# Mutations in a minibinder against a NUDIX domain-containing protein

A phenylalanine on a loop marked one side of the binding site on this target, a NUDIX domain-containing protein from the Rhizobium/Agrobacterium group. Nearby ran a β-strand that paired with a strand of the 68-residue minibinder. All structures and changes in binding described here were predicted by computation, and none was observed experimentally.

Target sequence: MRGKVANQVGAICFRANPDRILEVLLITTRETHRWTIPKGWPIQGLQPHEVAEREAWEEAGVRGNAKKKPYGYYTYLKRIKNNRSIQCVVQAHLLQVKKVRFTFPECRERVLIWLPPTEASSRVPERQLKSLISGLDAKFSSGDTGK

Starting binder sequence: MLSIELVAKHIWMITLRRGGATYRIIFNALAYKSKEELKEVQKAYVKEFGPDLPDAELDSVVAGVDRQ

Predicted structure:
Amino acid sequence: MRGKVANQVGAICFRANPDRILEVLLITTRETHRWTIPKGWPIQGLQPHEVAEREAWEEAGVRGNAKKKPYGYYTYLKRIKNNRSIQCVVQAHLLQVKKVRFTFPECRERVLIWLPPTEASSRVPERQLKSLISGLDAKFSSGDTGK
Amino acid sequence: MLSIELVAKHIWMITLRRGGATYRIIFNALAYKSKEELKEVQKAYVKEFGPDLPDAELDSVVAGVDRQ
């Protein structure tokens, strides 16, 4: 029985071109077509960063290396049965993109968009997620995307 | 700049620039029941992220769907 805060893991997938212009991935939710990041429930036997990598693959066709250390957290209200809601905390991991595949498990159900961090921040509703995404520019301003 | 391309079997990508930013929207044609529905979705994304274009110009931009 879930009478407490639920936990999920998410992937903030990023890539940069030679000009150091970052792009971040957003995907649509299945039913309401709102923009979000790939995320899902913890998986027995997987560390959180491995869950982030799996969700990025399953929901967006993204392969890459997720940093083991969490980048940050955000919350949202998740609707559950009987018109109840629970607070869900998403542990977000940075995922440096290595490859993109156009055929992936949920490719018929998701629309993907790659866009700059400031634009991505404006498109998601959660205040803390906005801050995590917009913070990418400062985090990579030193010119090192491989840390 | 605005382009709509088939980047893989059934997979379309809209690339557009607005205010110095580049947007790349990727979607699967198999999510839609007809070419007409696909064209309307493409026009909706161009309207949301791209420049404000007259309907005739939007129709011309999405006409590539008929060629695929």
């Amino acid at each position: 029985m879930r009478g407490k805060v639920a936990n999920q893991v998410g992937a903030i997938c990023f890539r940069a071109n030679p000009d150091r212009i970052l792009e971040v991935l957003l995907i649509t939710t299945r039913e309401t077509h709102r923009w979000t990041i790939p995320k899902g429930w913890p998986i027995q036997g997987l560390q959180p960063h491995e869950v982030a990598e799996r969700e990025a693959w399953e929901e967006a066709g993204v392969r890459g290396n997720a940093k083991k250390k969490p980048y940050g957290y955000y919350t949202y209200l998740k609707r559950i049965k009987n018109n109840r809601s629970i607070q869900c905390v998403v542990q977000a991991h940075l995922l440096q993109v290595k490859k993109v595949r156009f055929t992936f498990p949920e490719c018929r159900e998701r629309v993907l968009i790659w866009l700059p961090p400031t634009e991505a921040s404006s498109r998601v509703p959660e205040r803390q997620l906005k801050s995590l995404i917009s913070g990418l520019d400062a985090k990579f301003s030193s010119g090192d995307t491989g840390k | 700049m605005l382009s709509i391309e088939l980047v893989a079997k059934h997979i379309w990508m809209i690339t557009l620039r607005r205010g110095g930013a580049t947007y790349r929207i990727i979607f699967n044609a198999l999510a839609y029941k007809s070419k007409e529905e696909l064209k309307e979705v493409q026009k909706a994304y161009v309207k949301e992220f791209g420049p404000d274009l007259p309907d005739a110009e939007l129709d011309s931009v999405v006409a590539g769907v008929d060629r695929q």

In the starting model, Arg24 and Ile26 on the binder's third strand formed backbone hydrogen bonds with target Trp114 and Leu112. Binder Ala21, Tyr23, Ile25 and Phe27 lay along target Pro116, Leu115, Ile113 and Val111, respectively, while binder Val7, Ile11 and Ile26 gathered around the loop phenylalanine, Phe102. The binder's first helix contributed Tyr45, Glu48 and Phe49, and its Asn28 and Leu30 rested against target Arg108.

## Trial 1: H10N/T22V

H10N/T22V scored above the starting design and was carried forward. Binder loop position 10 made no lasting target contact as either residue. On the third strand, Val22 grazed target Trp114, Leu115 and Pro116 as threonine had, and also brushed Glu23. These marginal contacts did not explain the gain.

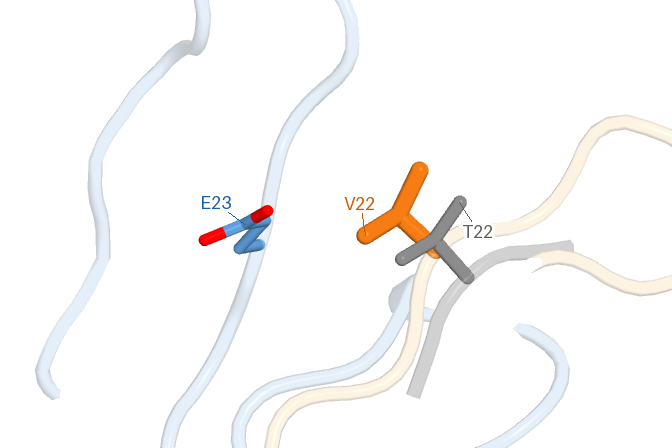
Binder T22V near target Glu23, with the old side chain in gray, the new one in orange and target residues in blue. The close-ups each come from a single predicted structure, whose polar contacts are dashed; the discussion ignores those that don't recur across predictions.

## Trial 2: A8D/L30E/V41A

A8D/L30E/V41A was predicted to be advantageous, giving a new best design so far. Binder loop residue Glu30 kept leucine's packing against target Arg108 and added a salt bridge. Binder Asp8 touched target Phe102 as alanine had, and helix position 41 stayed out of contact. Binder Asn28 traded its Arg108 contact for a hydrogen bond to the target's Cys107 backbone, while Ala31 settled against Arg108. Charge pairing may have helped, but no mutation was tested alone.

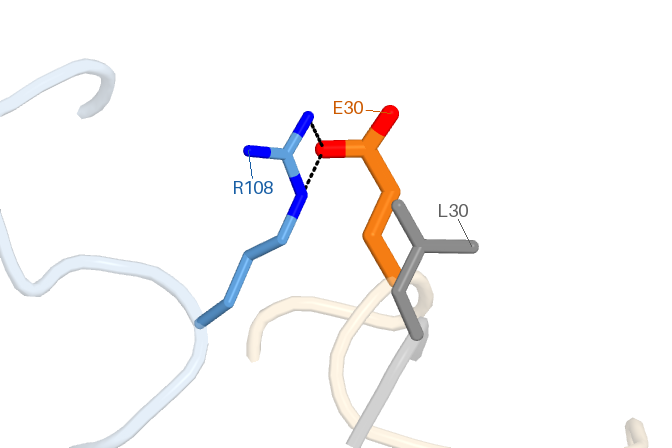
Binder L30E beside target Arg108.

## Trial 3: D8E/F27Y

D8E/F27Y was predicted to bind far worse than the best design so far and was dropped. Binder Glu8 still met target Phe102, and Tyr27 still met target Val111. However, the hydrogen bonds from binder Tyr23 to target Glu119 and from Asn28 to Cys107 disappeared, suggesting that one or both larger side chains shifted the fit.

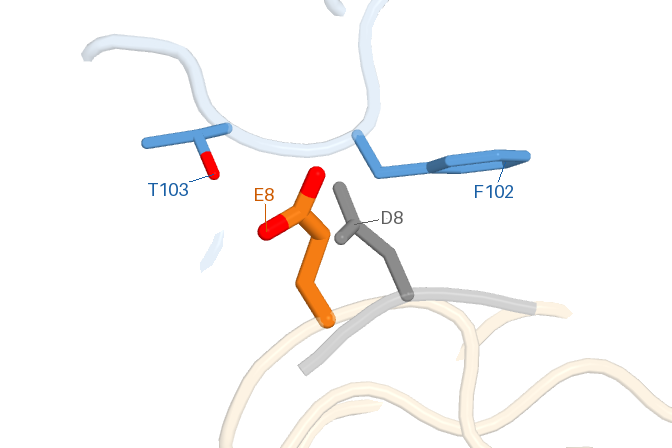
Binder D8E with target Phe102 and Thr103.

## Trial 4: V7L/I11S

V7L/I11S scored far below the best design so far and was discarded. Both positions, on the binder's first and second strands, retained contact with target Phe102. Binder Asp8 lost that ring, Ile26 stopped packing against target Leu112, and Asn28 lost its hydrogen bond. Removing two β-branched residues, which generally suit strands, may have unsettled the sheet.

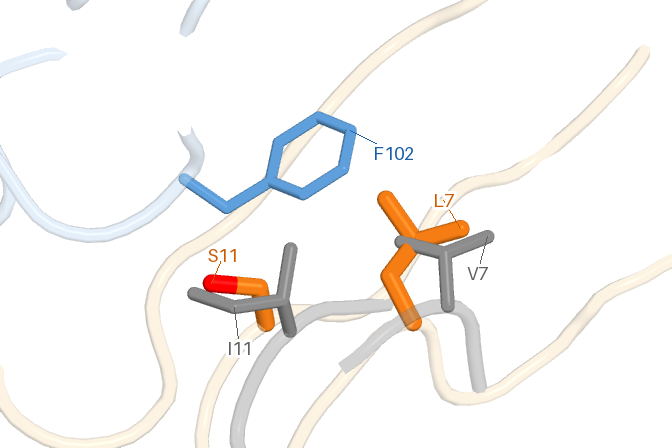
Binder V7L/I11S around target Phe102.

## Trial 5: V7N/V22L

With V7N/V22L, the design was expected to be a much weaker binder and was not kept. Polar Asn7 gave up valine's contact with target Phe102, and binder Asp8 lost it too, although Met13 reached the ring. Binder Leu22 remained peripheral, adding only a light touch on target Asn17. Lost nonpolar packing at position 7 seemed the likelier cause.

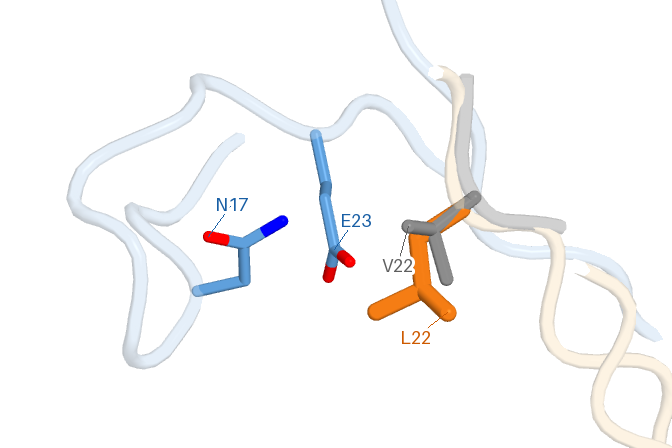
Binder V22L near target Asn17 and Glu23.

## Trial 6: E5R/Y23H/K35P

E5R/Y23H/K35P was predicted to be severely damaging and was rejected. Binder His23 kept tyrosine's contacts with target Ile113 and Leu115 but neither packed against nor hydrogen-bonded to Glu119. Binder positions 5 and 35 had no stable target contact before or after, though proline could have disturbed the first helix, so the smaller ring was only one possible cause.

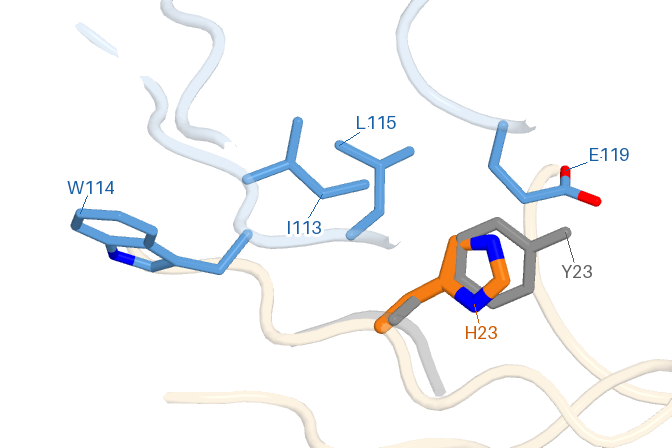
Binder Y23H with target Ile113, Trp114, Leu115 and Glu119.

## Trial 7: Y23F/E30R

Y23F/E30R was predicted to be tolerated, scoring about level with the best design so far without replacing it. Binder Phe23 preserved the packing against target Ile113, Leu115 and Glu119, minus the hydrogen bond. Binder Arg30 still lay against target Arg108, but a like charge replaced the salt bridge. Neither polar interaction appeared essential here.

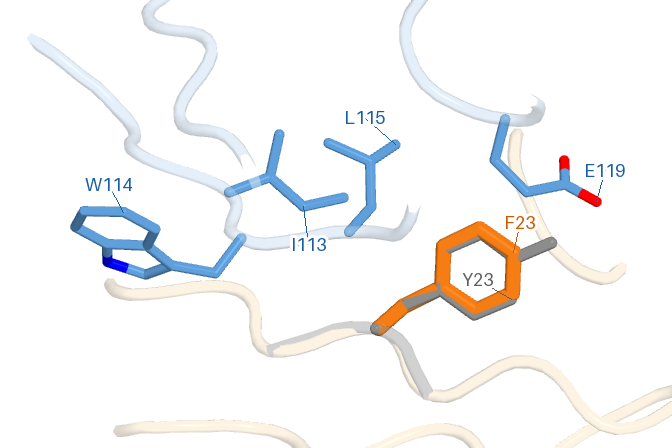
Binder Y23F with target Ile113, Trp114, Leu115 and Glu119.

## Trial 8: E30L/Y45F

E30L/Y45F left predicted binding about the same and was not adopted. Binder Leu30 touched target Arg108 without a salt bridge. On the binder's helix, Phe45 kept tyrosine's contacts with target Thr28, Trp35 and Val111 and added His33, suggesting that the ring mattered more than its hydroxyl.

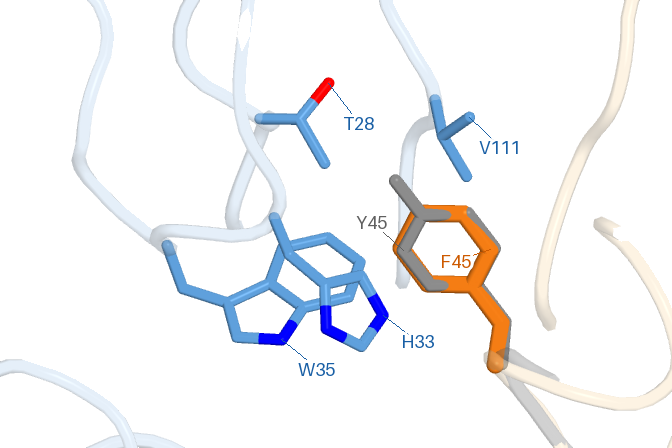
Binder Y45F among target Thr28, His33, Trp35 and Val111.

## Trial 9: N28Y/E30R

N28Y/E30R scored far below the best design so far and was set aside. Binder Tyr28 exchanged asparagine's hydrogen bond to target Cys107 for packing against Arg108. Binder Arg30 lost stable contact with the target, and Ala31 also left Arg108. Since Arg30 had been tolerated alongside Asn28, the trouble may have come from combining a bulky ring with a repelling charge.

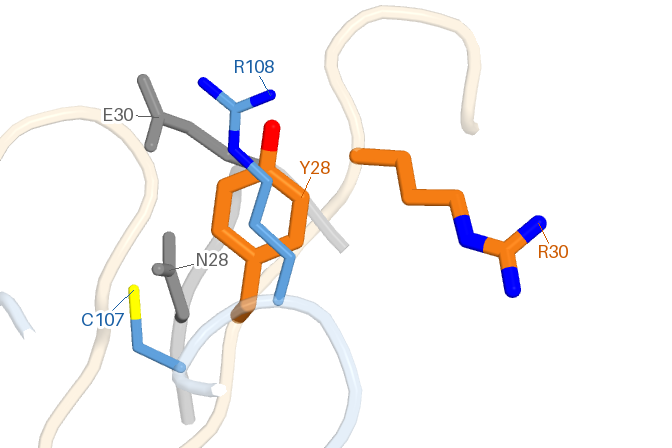
Binder N28Y/E30R beside target Cys107 and Arg108.

## Trial 10: Y23R/F27I/E48L

The Y23R/F27I/E48L variant was predicted to bind much worse and went no further. Binder Arg23 formed a salt bridge with target Glu119 but lost Ile113, and Ile27 only skimmed target Val111. Binder Leu48 kept a backbone hydrogen bond to target Arg123 while forfeiting glutamate's salt bridge there, along with its hydrogen bond and packing with Trp35. The new charge pair apparently could not offset these losses.

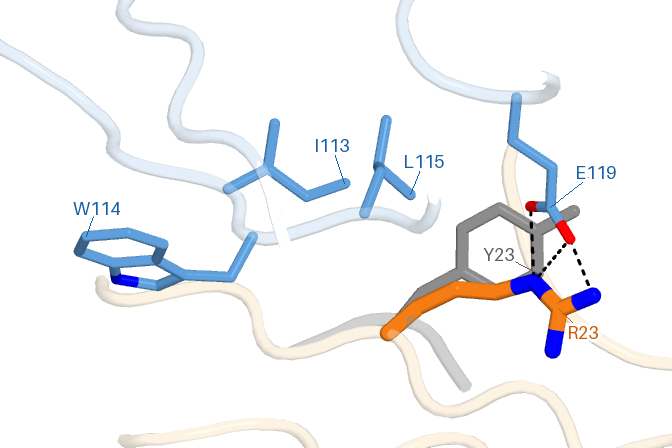
Binder Y23R with target Ile113, Trp114, Leu115 and Glu119.

## Trial 11: Y23R/N28T/E48V

Y23R/N28T/E48V was predicted to be strongly damaging and was dropped. Binder Arg23 again paired with target Glu119 and left Ile113, while Thr28 touched target Arg108 instead of bonding to Cys107. Binder Val48 lost target Trp35 and scarcely reached Arg123. This trial and the previous one both removed Tyr23 and Glu48, so their contributions could not be separated.

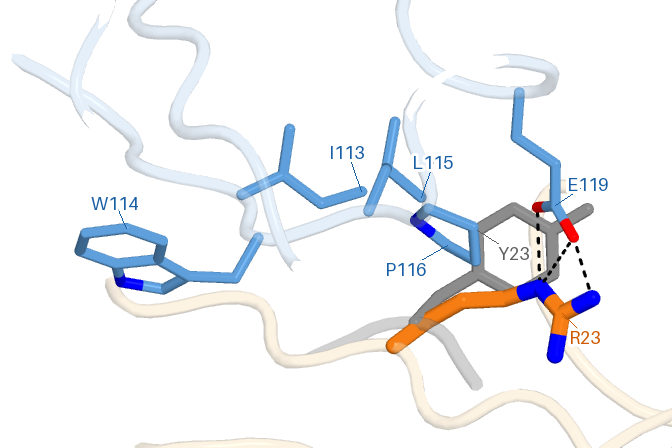
Binder Y23R with target Ile113, Trp114, Leu115, Pro116 and Glu119.

## Trial 12: I11F/A31E

I11F/A31E was expected to give a far weaker binder and was not retained. Binder Phe11 kept target Phe102 and reached Thr103. In the loop, binder Glu31 lay against target Arg108 as alanine had, forming no salt bridge, while Glu30 stopped packing there. Crowding by either larger residue was plausible, but the contacts did not settle the cause.

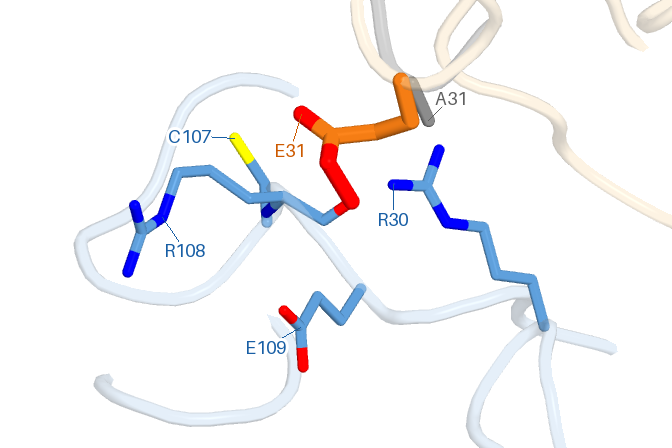
Binder A31E with the target's Arg30, Cys107, Arg108 and Glu109.

## Trial 13: A21F/Y45L

A21F/Y45L scored far below the best design so far and was rejected. Binder Phe21 kept alanine's contact with target Pro116, whereas Leu45 held only target Val111, losing Thr28 and Trp35. Binder Glu48 also stopped packing against Trp35. Given the tolerance for Phe45, this suggested a need for an aromatic ring there, although Phe21 could have contributed.

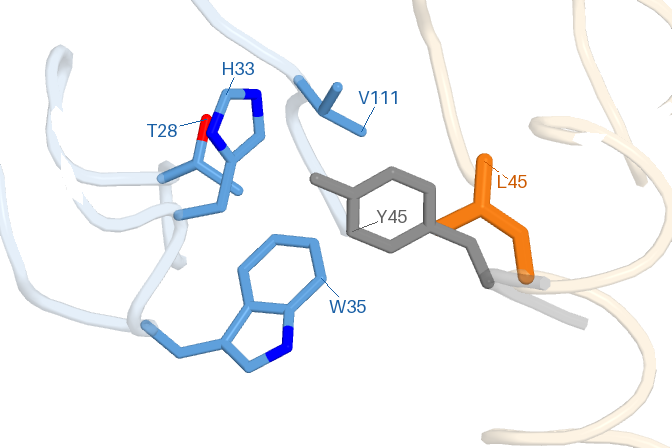
Binder Y45L among target Thr28, His33, Trp35 and Val111.

## Trial 14: I11T/N28Y

I11T/N28Y was predicted to bind better and became the best design so far. Binder Thr11, β-branched like isoleucine, stayed against target Phe102. Binder Tyr28 replaced the hydrogen bond to target Cys107 with packing across Cys107 and Arg108, while Glu30 lost its packing but kept its salt bridge. The contrast with trial 9 suggested that the ring's value depended on its neighbors, or that Thr11 supplied the gain.

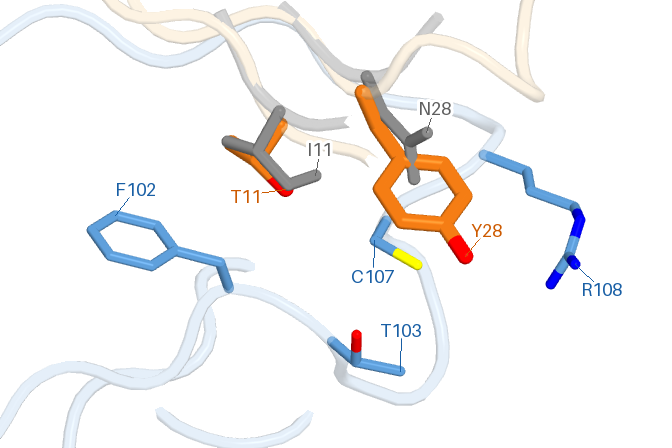
Binder I11T/N28Y with target Phe102, Thr103, Cys107 and Arg108.

## Trial 15: Y23F/E30L

Y23F/E30L was predicted to be roughly neutral, and the best design so far stood. Binder Phe23 again preserved tyrosine's packing without its hydrogen bond. Binder Leu30 replaced the salt bridge to target Arg108 with packing and a backbone hydrogen bond, which may have compensated.

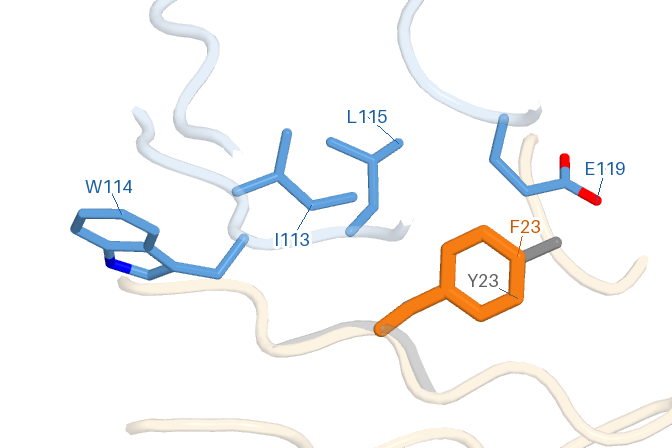
Binder Y23F beside target Ile113, Trp114, Leu115 and Glu119.

## Trial 16: A21K/V22T

A21K/V22T scored about even with the best design so far and was not carried forward. Binder Lys21 stayed on target Pro116 and added a salt bridge to Glu119, while Thr22 made the same glancing contacts as valine. The new charge pair brought no evident benefit, perhaps because water competed for both charges.

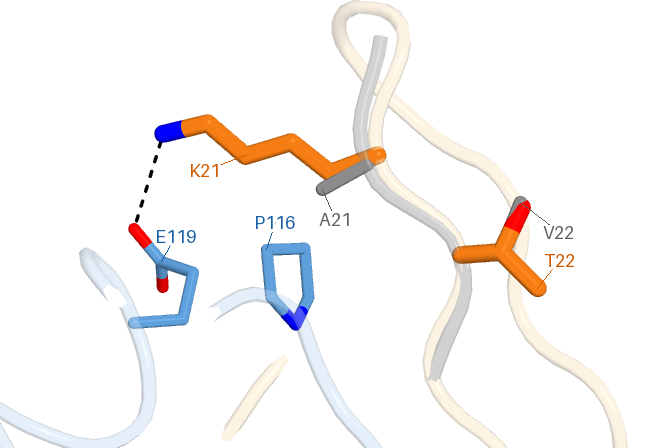
Binder A21K/V22T near target Pro116 and Glu119.

## Trial 17: V7W/A31S

V7W/A31S was predicted to be highly damaging and was discarded. Binder Trp7 still touched target Phe102, and Ser31 exchanged alanine's packing for a hydrogen bond to the target's Arg108 backbone. Binder Tyr23, Ile26 and Tyr45 lost packing against target Ile113, Leu112 and Thr28, respectively. Such scattered losses suggested that the binder had shifted, possibly to accommodate tryptophan.

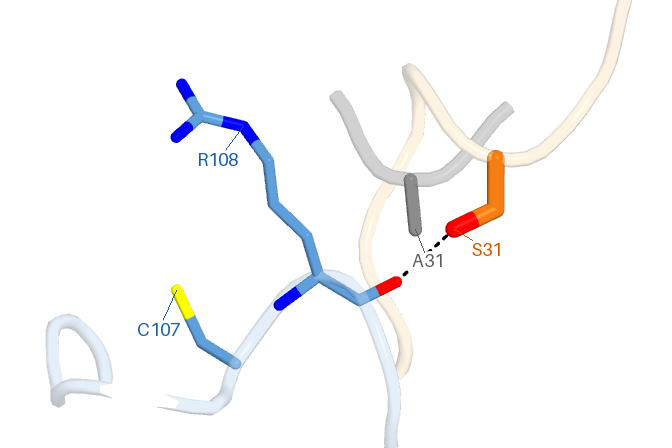
Binder A31S beside target Cys107 and Arg108.

## Trial 18: Y28N/E30A

With Y28N/E30A, the design was expected to be a much weaker binder and was not kept. Binder Asn28 still touched target Cys107 and Arg108 but did not recover its earlier hydrogen bond. Binder Ala30 packed against Arg108 without a salt bridge, Ala31 lost that residue, and Glu48 lost its hydrogen bond to target Trp35. As the salt bridge had been dispensable elsewhere, shrinking both side chains seemed the better explanation.

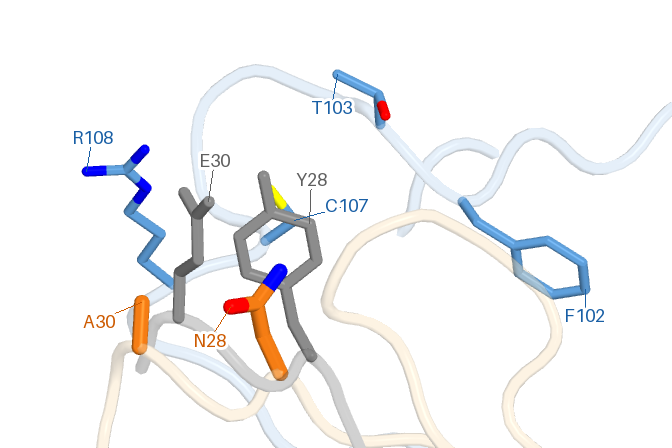
Binder Y28N/E30A with target Phe102, Thr103, Cys107 and Arg108.

## The final design: A8D/H10N/I11T/T22V/N28Y/L30E/V41A

The overall best design came from trial 14 and included the mutations from trials 1 and 2. It was predicted to bind far better than the starting design, and its interface was modelled with confidence.

Final binder sequence: MLSIELVDKNTWMITLRRGGAVYRIIFYAEAYKSKEELKEAQKAYVKEFGPDLPDAELDSVVAGVDRQ

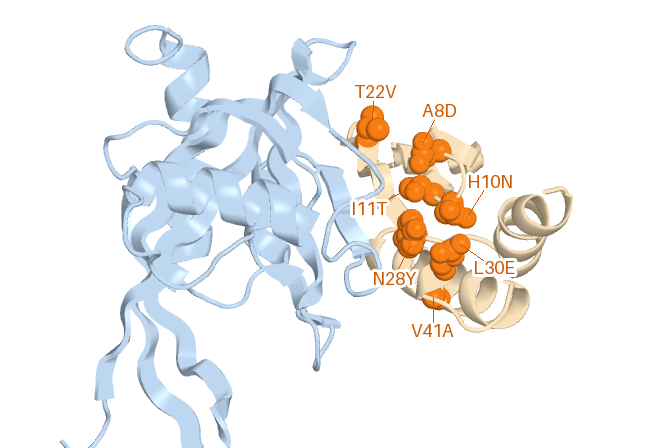
The final complex, with the target in pale blue, the binder in pale orange and side chains that differ from the start as orange spheres.

## What this target wanted from a binder

The predictions favored a binder strand paired with target Leu112 and Trp114, with Ile25 and Phe27 covering target Ile113 and Val111. They favored tyrosine or phenylalanine at binder positions 23 and 45, with Glu48 and Phe49 meeting target Trp35 and Arg123. Around target Phe102, the preferred binder residues were β-branched: Val7, Ile26, and threonine or isoleucine at 11. Against target Cys107 and Arg108, the best arrangement combined binder Tyr28, Glu30 and a small Ala31, with leucine also tolerated at 30.

The predictions disfavored designs that replaced binder Val7, Phe27, Ala31 or Glu48, put histidine or arginine at 23 or leucine at 45, or combined Tyr28 with Arg30. Added salt bridges to target Glu119 brought no evident gain. Because every trial changed several residues, these preferences remained inferences, but together they favored preserving close packing over adding charge pairs.